The target was the competence protein ComEA, a helix-hairpin-helix repeat protein from Shewanella: MKHTVITALFTAALLSLNINIAEAKTKSPEVDVVQPQSQHQSINININTASVQELVLLNGIGESKAQAIIDYRTSHGQFDSINDLVKVKGIGTKLVEKNKGVITL

The starting binder was a nanobody (VHH) of 119 residues: QLQLQESGPGLVKPSETLSLTCTVSGGSINSDGYQWGWIRQPPGKGLEWIGHIDYDGTTGYEPSLENRVTISVDTSKNQFSLKLSSVTAADTAVYYCARLDEFTDLEHRGQGTLVTVSS

The site centred on the target loop from V88 to G92 and its flanking helical residues, V86 and K87 on one side and T93, K94, L95 and K98 on the other. It also took in target K65, S75 and H76. Residues are numbered sequentially along each chain, without an antibody numbering scheme. None of these binders was made or assayed; all structures and binding effects were computed. Each variant was compared with its parent sequence, the best design up to that point, and its substitutions were carried forward only if it did better.

The predicted binding verdict on E102Q and L106A, both in binder CDR3, was an improvement. Like the glutamate, Q102 hydrogen-bonded to the backbone of target G92, K94 and L95 and, through its own backbone, to target K65. The bond to the target T93 backbone was lost, while binder D54 gained packing against target V86. A neutral amide thus appeared sufficient at position 102. Residue 106 made no lasting contact in either form, but the two effects could not be separated. Both substitutions entered the parent sequence.

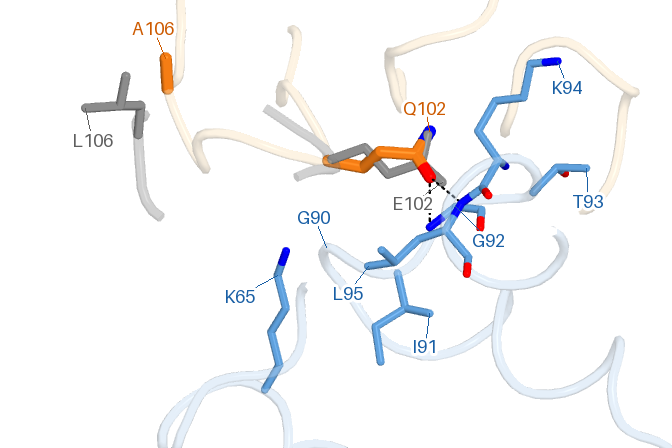
Close-up of E102Q and L106A, with old side chains in gray, new ones in orange, and target residues K65 and G90 to L95 in blue. The close-ups each come from a single predicted structure, whose polar contacts are dashed; the text counts only contacts that most of the models share.

Upon G60D in CDR2 and L100I in CDR3, the complex was predicted to form far less readily. In the parent sequence, G60 grazed target K87 and L100 rested against target K89. The variant could not be placed reliably on the target. Adding a side chain at 60 or moving the branch point at 100 may have disturbed the fit around these lysines.

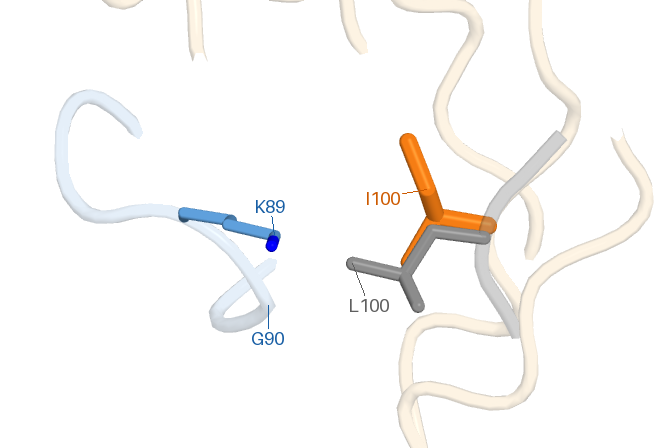
L100I laid onto the parent pose, with target K89 and G90.

Bearing Q35S in CDR1 and D54E in CDR2, the binder was expected to bind much less strongly. Q35 had hydrogen-bonded to the backbone of target G90 and I91, while D54 had bonded to target T93 and packed against V86 and G92. No dependable model of the complex emerged. Serine was plausibly too short to reach the loop backbone, although the longer acid at 54 may also have contributed.

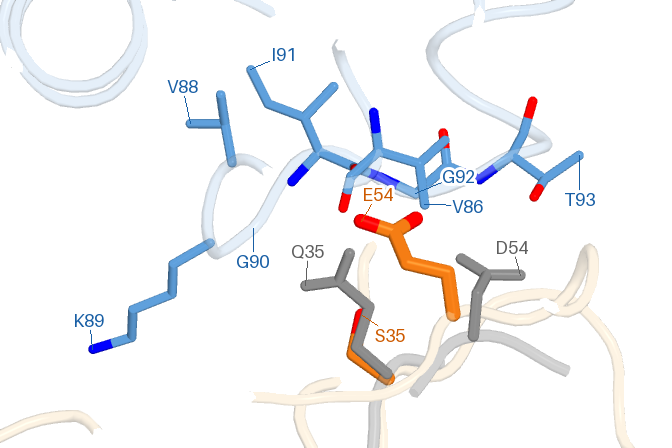
D54E and Q35S laid onto the parent pose, with target V86 and V88 to T93.

For S31N in CDR1 and T59A in CDR2, the computed verdict was improved binding. Residue 31 had no persistent partner before or after, and residue 59 only brushed target K87 in both forms, so their own contacts did not explain the gain. Nearby, binder D56 switched its hydrogen bond from target T93 to N83, and binder Y55 ceased to pack against T93, suggesting a small adjustment of CDR2. Both substitutions were carried forward.

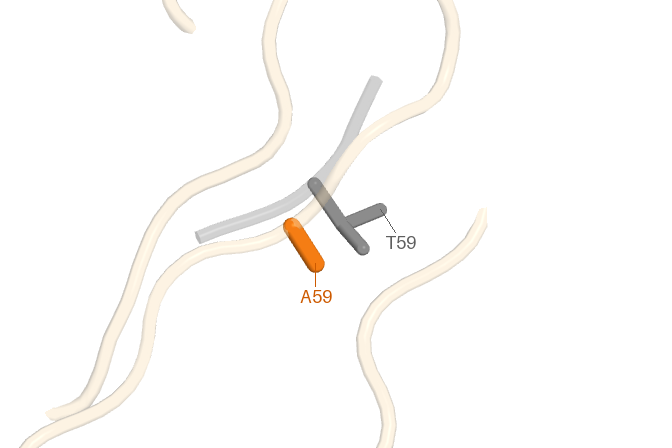
Close-up of T59A, with no target residue near enough to be drawn.

Upon D56E and T58I in CDR2, the modelled complex formed less readily. E56 lost the hydrogen bond to target N83 and only skimmed T93, whereas I58 lay against target V86 and K87 as the threonine had. Binder Q35 gained a bond to the target V88 backbone but lost its packing on G92, and binder D54 no longer packed against V86 or G92. These losses seemed to outweigh the gain, and the parent sequence was retained.

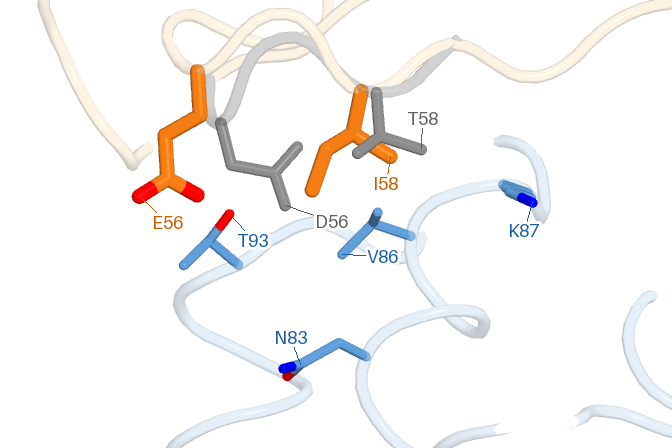
T58I and D56E, with target N83, V86, K87 and T93.

With T58H and A59V in CDR2 and Q102P and F103L in CDR3, the binder was predicted to bind far more weakly. Its position on the target became uncertain. T58 and A59 had lain by target K87, Q102 had bonded to the target backbone around K94, and F103 had covered target K94, L95 and K98. Proline cannot donate hydrogen bonds and leucine offers less surface than phenylalanine, so a disrupted CDR3 was a reasonable inference.

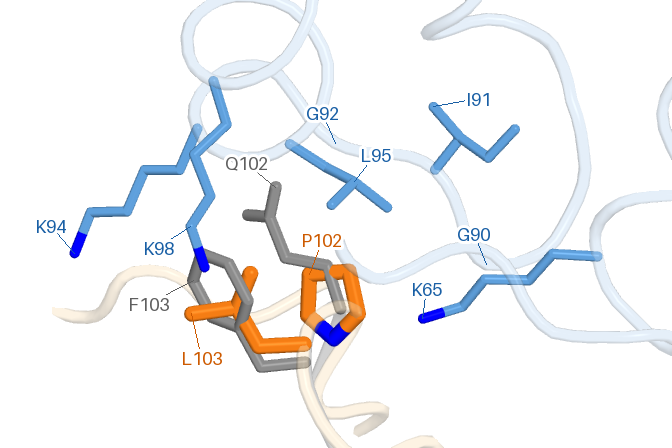
Q102P and F103L, with target residues including K65, G92, K94, L95 and K98.

The verdict on H52M and D54L in CDR2 was a large fall in predicted binding. H52 had hydrogen-bonded to the target V86 backbone while lying along K87, V88 and K89, and D54 had bonded to target T93. Neither new side chain could reproduce those bonds, and no credible bound arrangement was found. The histidine's combination of a flat ring and a polar nitrogen may have been hard to replace, but it was not changed alone.

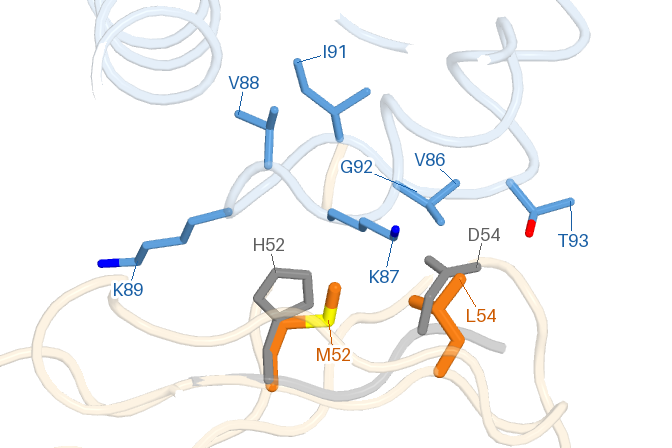
D54L and H52M laid onto the parent pose, with target V86 to K89 and I91 to T93.

Upon Q102R and D105E in CDR3, the complex was computed to form much less readily. Q102 had fitted against target G92, K94 and L95, and D105 had formed a salt bridge with target K65. The new contacts could not be assigned with confidence. Glutamate preserved the charge at 105, though with a longer reach, while arginine probably brought unwelcome bulk and positive charge close to the target lysines.

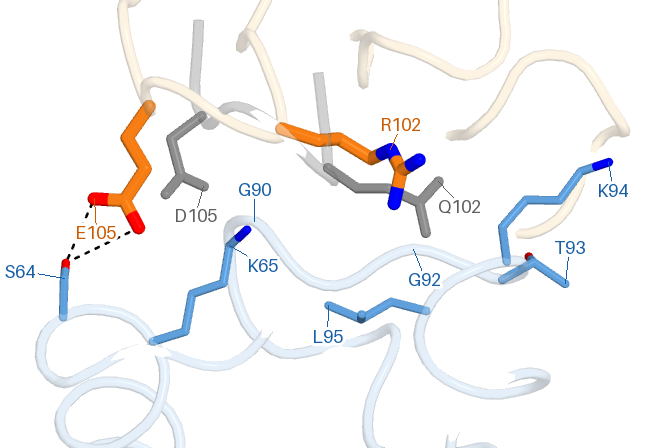
Q102R and D105E, with target S64, K65, G90 and G92 to L95.

Carrying Q35N in CDR1 and Q102Y in CDR3, the binder was expected to hold the target far less strongly. Both glutamines had bonded to target backbone, Q35 at V86, G90 and I91, and Q102 at G92, K94 and L95. The variant had no well-defined binding mode. Asparagine keeps the amide but is a methylene shorter, and tyrosine puts a large ring in its place, so either could have broken these distance-sensitive bonds.

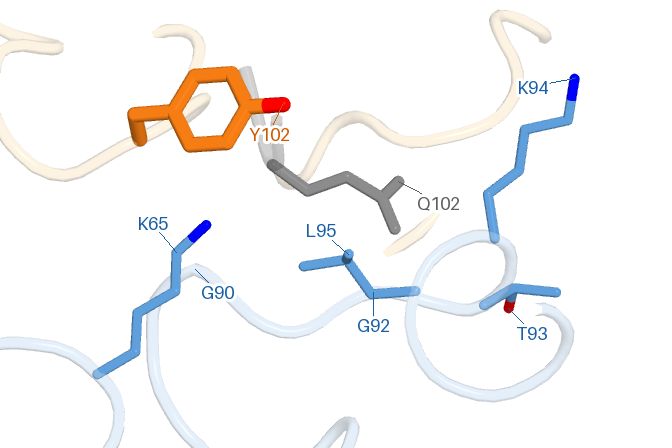
Q102Y laid onto the parent pose, with target K65, G90 and G92 to L95.

For Y61V in CDR2 and D105K in CDR3, the modelled verdict was sharply worsened binding. Y61 had made only glancing contact with target H76, whereas D105 had paired with target K65. No trustworthy complex was obtained. The charge reversal presumably turned an attraction into a repulsion, although a structural role for the tyrosine could not be excluded.

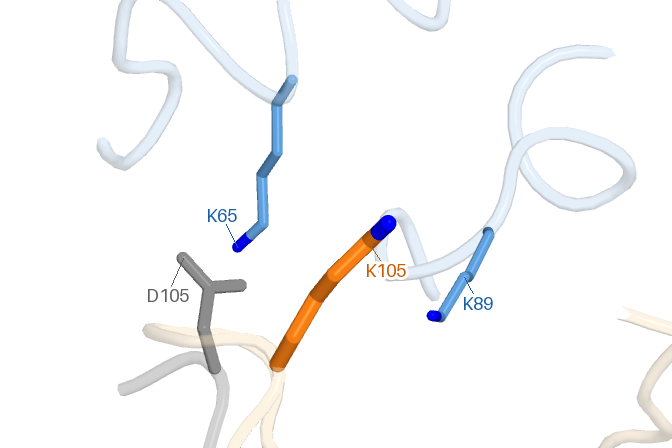
D105K laid onto the parent pose, with target K65 and K89.

Upon D54G in CDR2 and Q102Y in CDR3, the complex was predicted to assemble far less readily. Its geometry was left unresolved. Glycine removed the side chain that had met target V86, G92 and T93, and tyrosine again replaced the amide facing the target backbone at G92, K94 and L95. The repeated setback with Q102Y suggested a poor fit for the ring, though another substitution accompanied it each time.

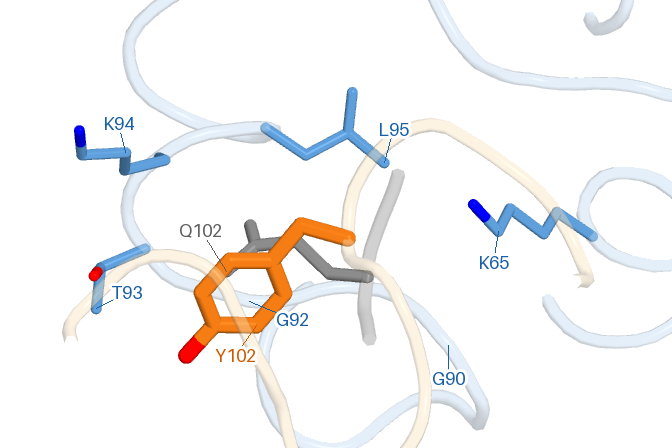
Q102Y, with target K65, G90 and G92 to L95.

Bearing N30S in CDR1, D54L and T58I in CDR2, and A106F in CDR3, the binder had much weaker predicted binding. N30 and A106 had lacked stable target contacts, while D54 and T58 had both packed against target V86. The variant could not be positioned with any certainty, leaving the cause open. T58I had also appeared in an earlier unfavorable variant, consistent with a preference for the smaller, polar threonine.

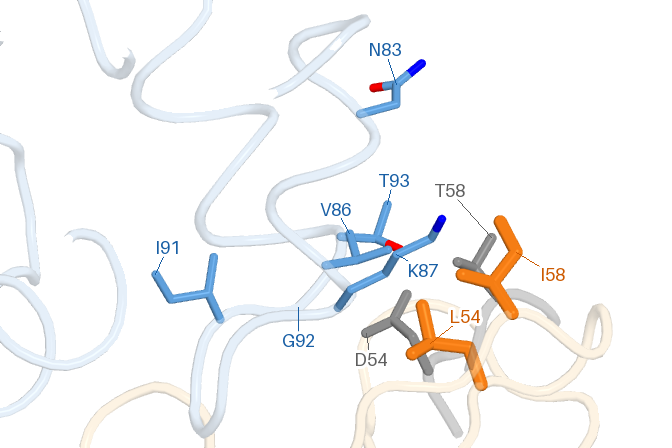
D54L and T58I, with target N83, V86, K87 and I91 to T93.

The computed verdict on D32T and Q35V in CDR1, together with F103D and D105Q in CDR3, was greatly worsened binding. These substitutions removed the charges that had paired D32 with target K94 and D105 with target K65, the Q35 amide that had bonded to the target loop, and the F103 ring that had rested on target K94, L95 and K98. No convincing pose remained, and any of these losses could have been responsible.

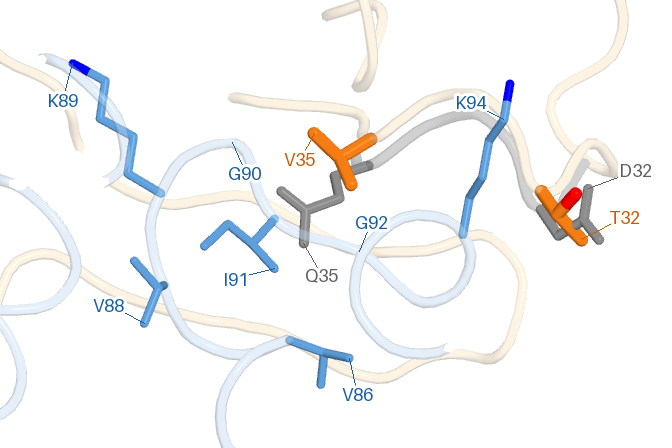
Q35V and D32T, with target V86, V88 to G92 and K94.

Upon H52D, D54E, T58S and G60A, all in CDR2, the modelled complex formed far less readily. The binder shifted on the target. D52 merely grazed target G90, giving up the histidine's contacts from V86 to K89, and S58 left target V86 and K87 to brush T93. E54 still bonded to target T93, and A60 now packed against target V86. However, binder Q35 lost its bonds to the target backbone at V86 and G90, and binder D56 its bond to target N83. CDR2 therefore appeared to help hold Q35 in register with the loop.

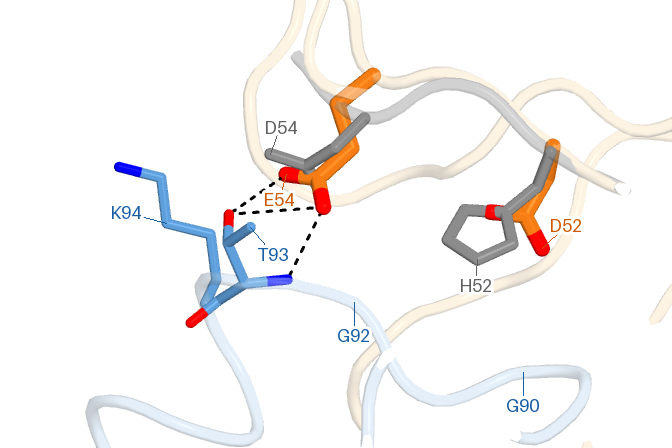
D54E and H52D, with the parent binder laid onto the new pose beside target G90 and G92 to K94.

With D32R in CDR1 and D54S, Y55F and T58S in CDR2, the binder was expected to bind much less tightly. R32 formed a salt bridge with target E97 in place of the aspartate's packing and salt bridge with K94. S54 and S58 scarcely reached target T93 and V86, respectively, F55 had no lasting contact, and binder D56 lost its bond to target N83. The new ion pair apparently did not make up for the thinner CDR2 surface and the loss at K94.

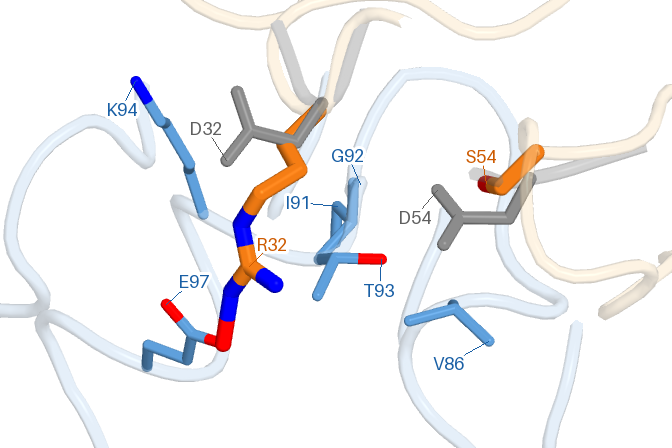
D54S and D32R, with target V86, I91 to K94 and E97.

For Y55W, D56G and Y61Q in CDR2 and D105L in CDR3, the predicted verdict was a steep decline in binding. Y55 and Y61 had only skimmed target T93 and H76, but D56 had bonded to target N83 and D105 had paired with target K65. The variant gave no reliable bound structure. Loss of the salt bridge was a plausible contributor, in keeping with the other variants altered at 105.

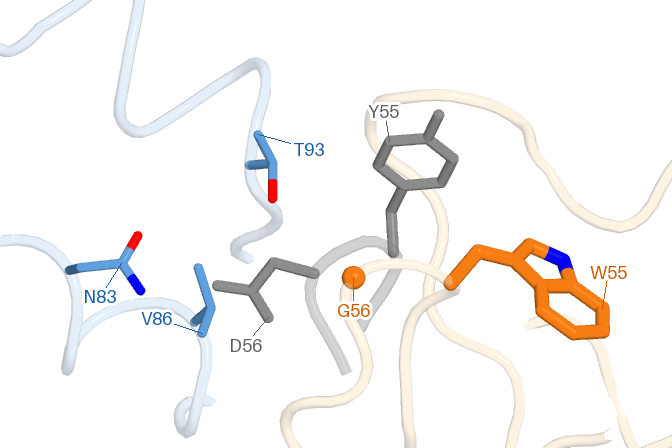
D56G and Y55W laid onto the parent pose, with target N83, V86 and T93.

Upon Q35G in CDR1 and G60E in CDR2, the complex was expected to form much less readily. Glycine eliminated the side chain that had bonded to the target backbone at V86, G90 and I91, and glutamate added bulk where G60 had lightly touched target K87. The binder's placement was again uncertain. As with G60D, an acid near that lysine failed to rescue the variant, perhaps for lack of room.

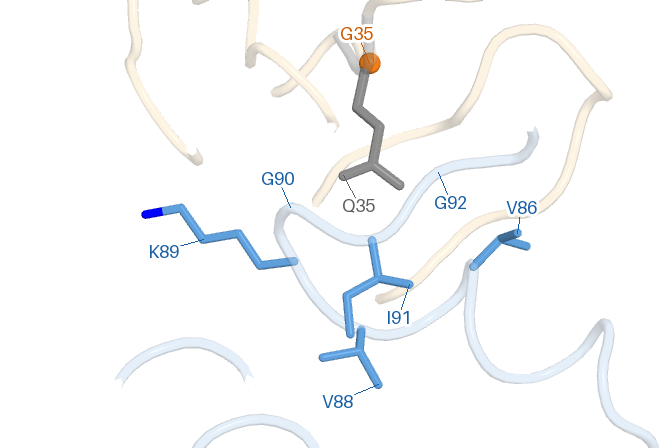
Q35G laid onto the parent pose, with target V86 and V88 to G92.

Bearing G33D in CDR1 and D54L, Y55H and D56E in CDR2, the binder was predicted to bind more strongly. D33 formed a salt bridge with target K94, where the glycine had made no stable contact. L54 gave up the hydrogen bonds to target T93 but still packed against V86 and G92. H55 made no persistent contact, and E56 exchanged the bond to target N83 for a light touch on T93. Binder Q35 gained a bond to the target V88 backbone and packing on K89, while losing its packing on G92.

The new salt bridge was an attractive explanation, though no variant isolated it. D54L and D56E had both appeared in unfavorable variants, so their effects either depended on context or had been masked by the accompanying changes. All four substitutions were kept.

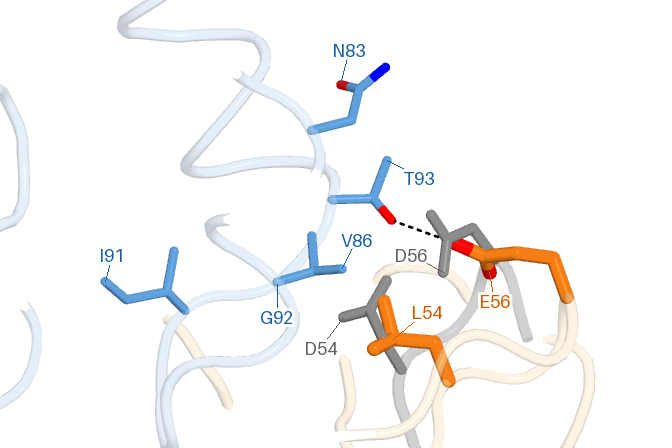
D54L and D56E, with target N83, V86 and I91 to T93.

This variant was the best overall and carried S31N, G33D, D54L, Y55H, D56E, T59A, E102Q and L106A. Its predicted binding was far better than that of the starting design, and its interface was modelled with moderate confidence.

The final sequence was: QLQLQESGPGLVKPSETLSLTCTVSGGSINNDDYQWGWIRQPPGKGLEWIGHILHEGTAGYEPSLENRVTISVDTSKNQFSLKLSSVTAADTAVYYCARLDQFTDAEHRGQGTLVTVSS

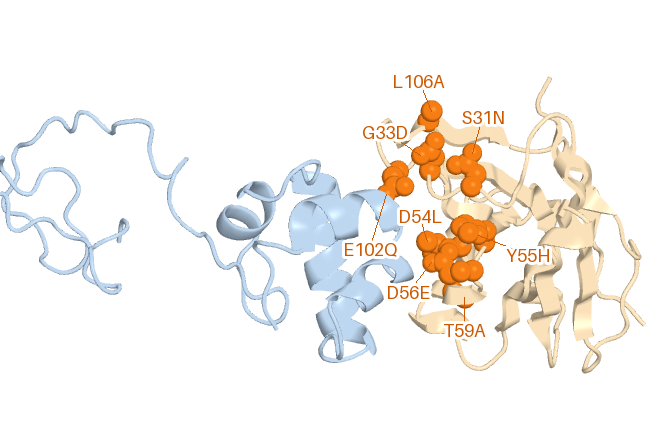
The whole final complex, with the target in pale blue, the binder in pale orange and side chains that differ from the start as orange spheres.

Taken together, the predictions favored a binder that offered hydrogen bonds to the target's exposed backbone and acids to its lysines. The backbone was engaged by binder Q35 along the loop, H52 at target V86, and Q102 at target G92, K94 and L95. Aspartates suited binder positions 32 and 33, beside target K94, and position 105, beside target K65. Packing came from the binder's aromatic F103 on target K94, L95 and K98, its hydrophobic W49 and L100 on target K89, and its compact T58 on target V86 and K87. Binder framework residues P63 and E66 met target H76, and binder position 54 accepted aspartate or, in a suitable context, leucine.

The predictions disfavored variants that shortened binder Q35, replaced H52, T58, F103 or D105, put proline, arginine or tyrosine at 102, enlarged G60, or reversed the charges facing the target lysines. Because every variant combined substitutions, these preferences remained inferences about the individual positions.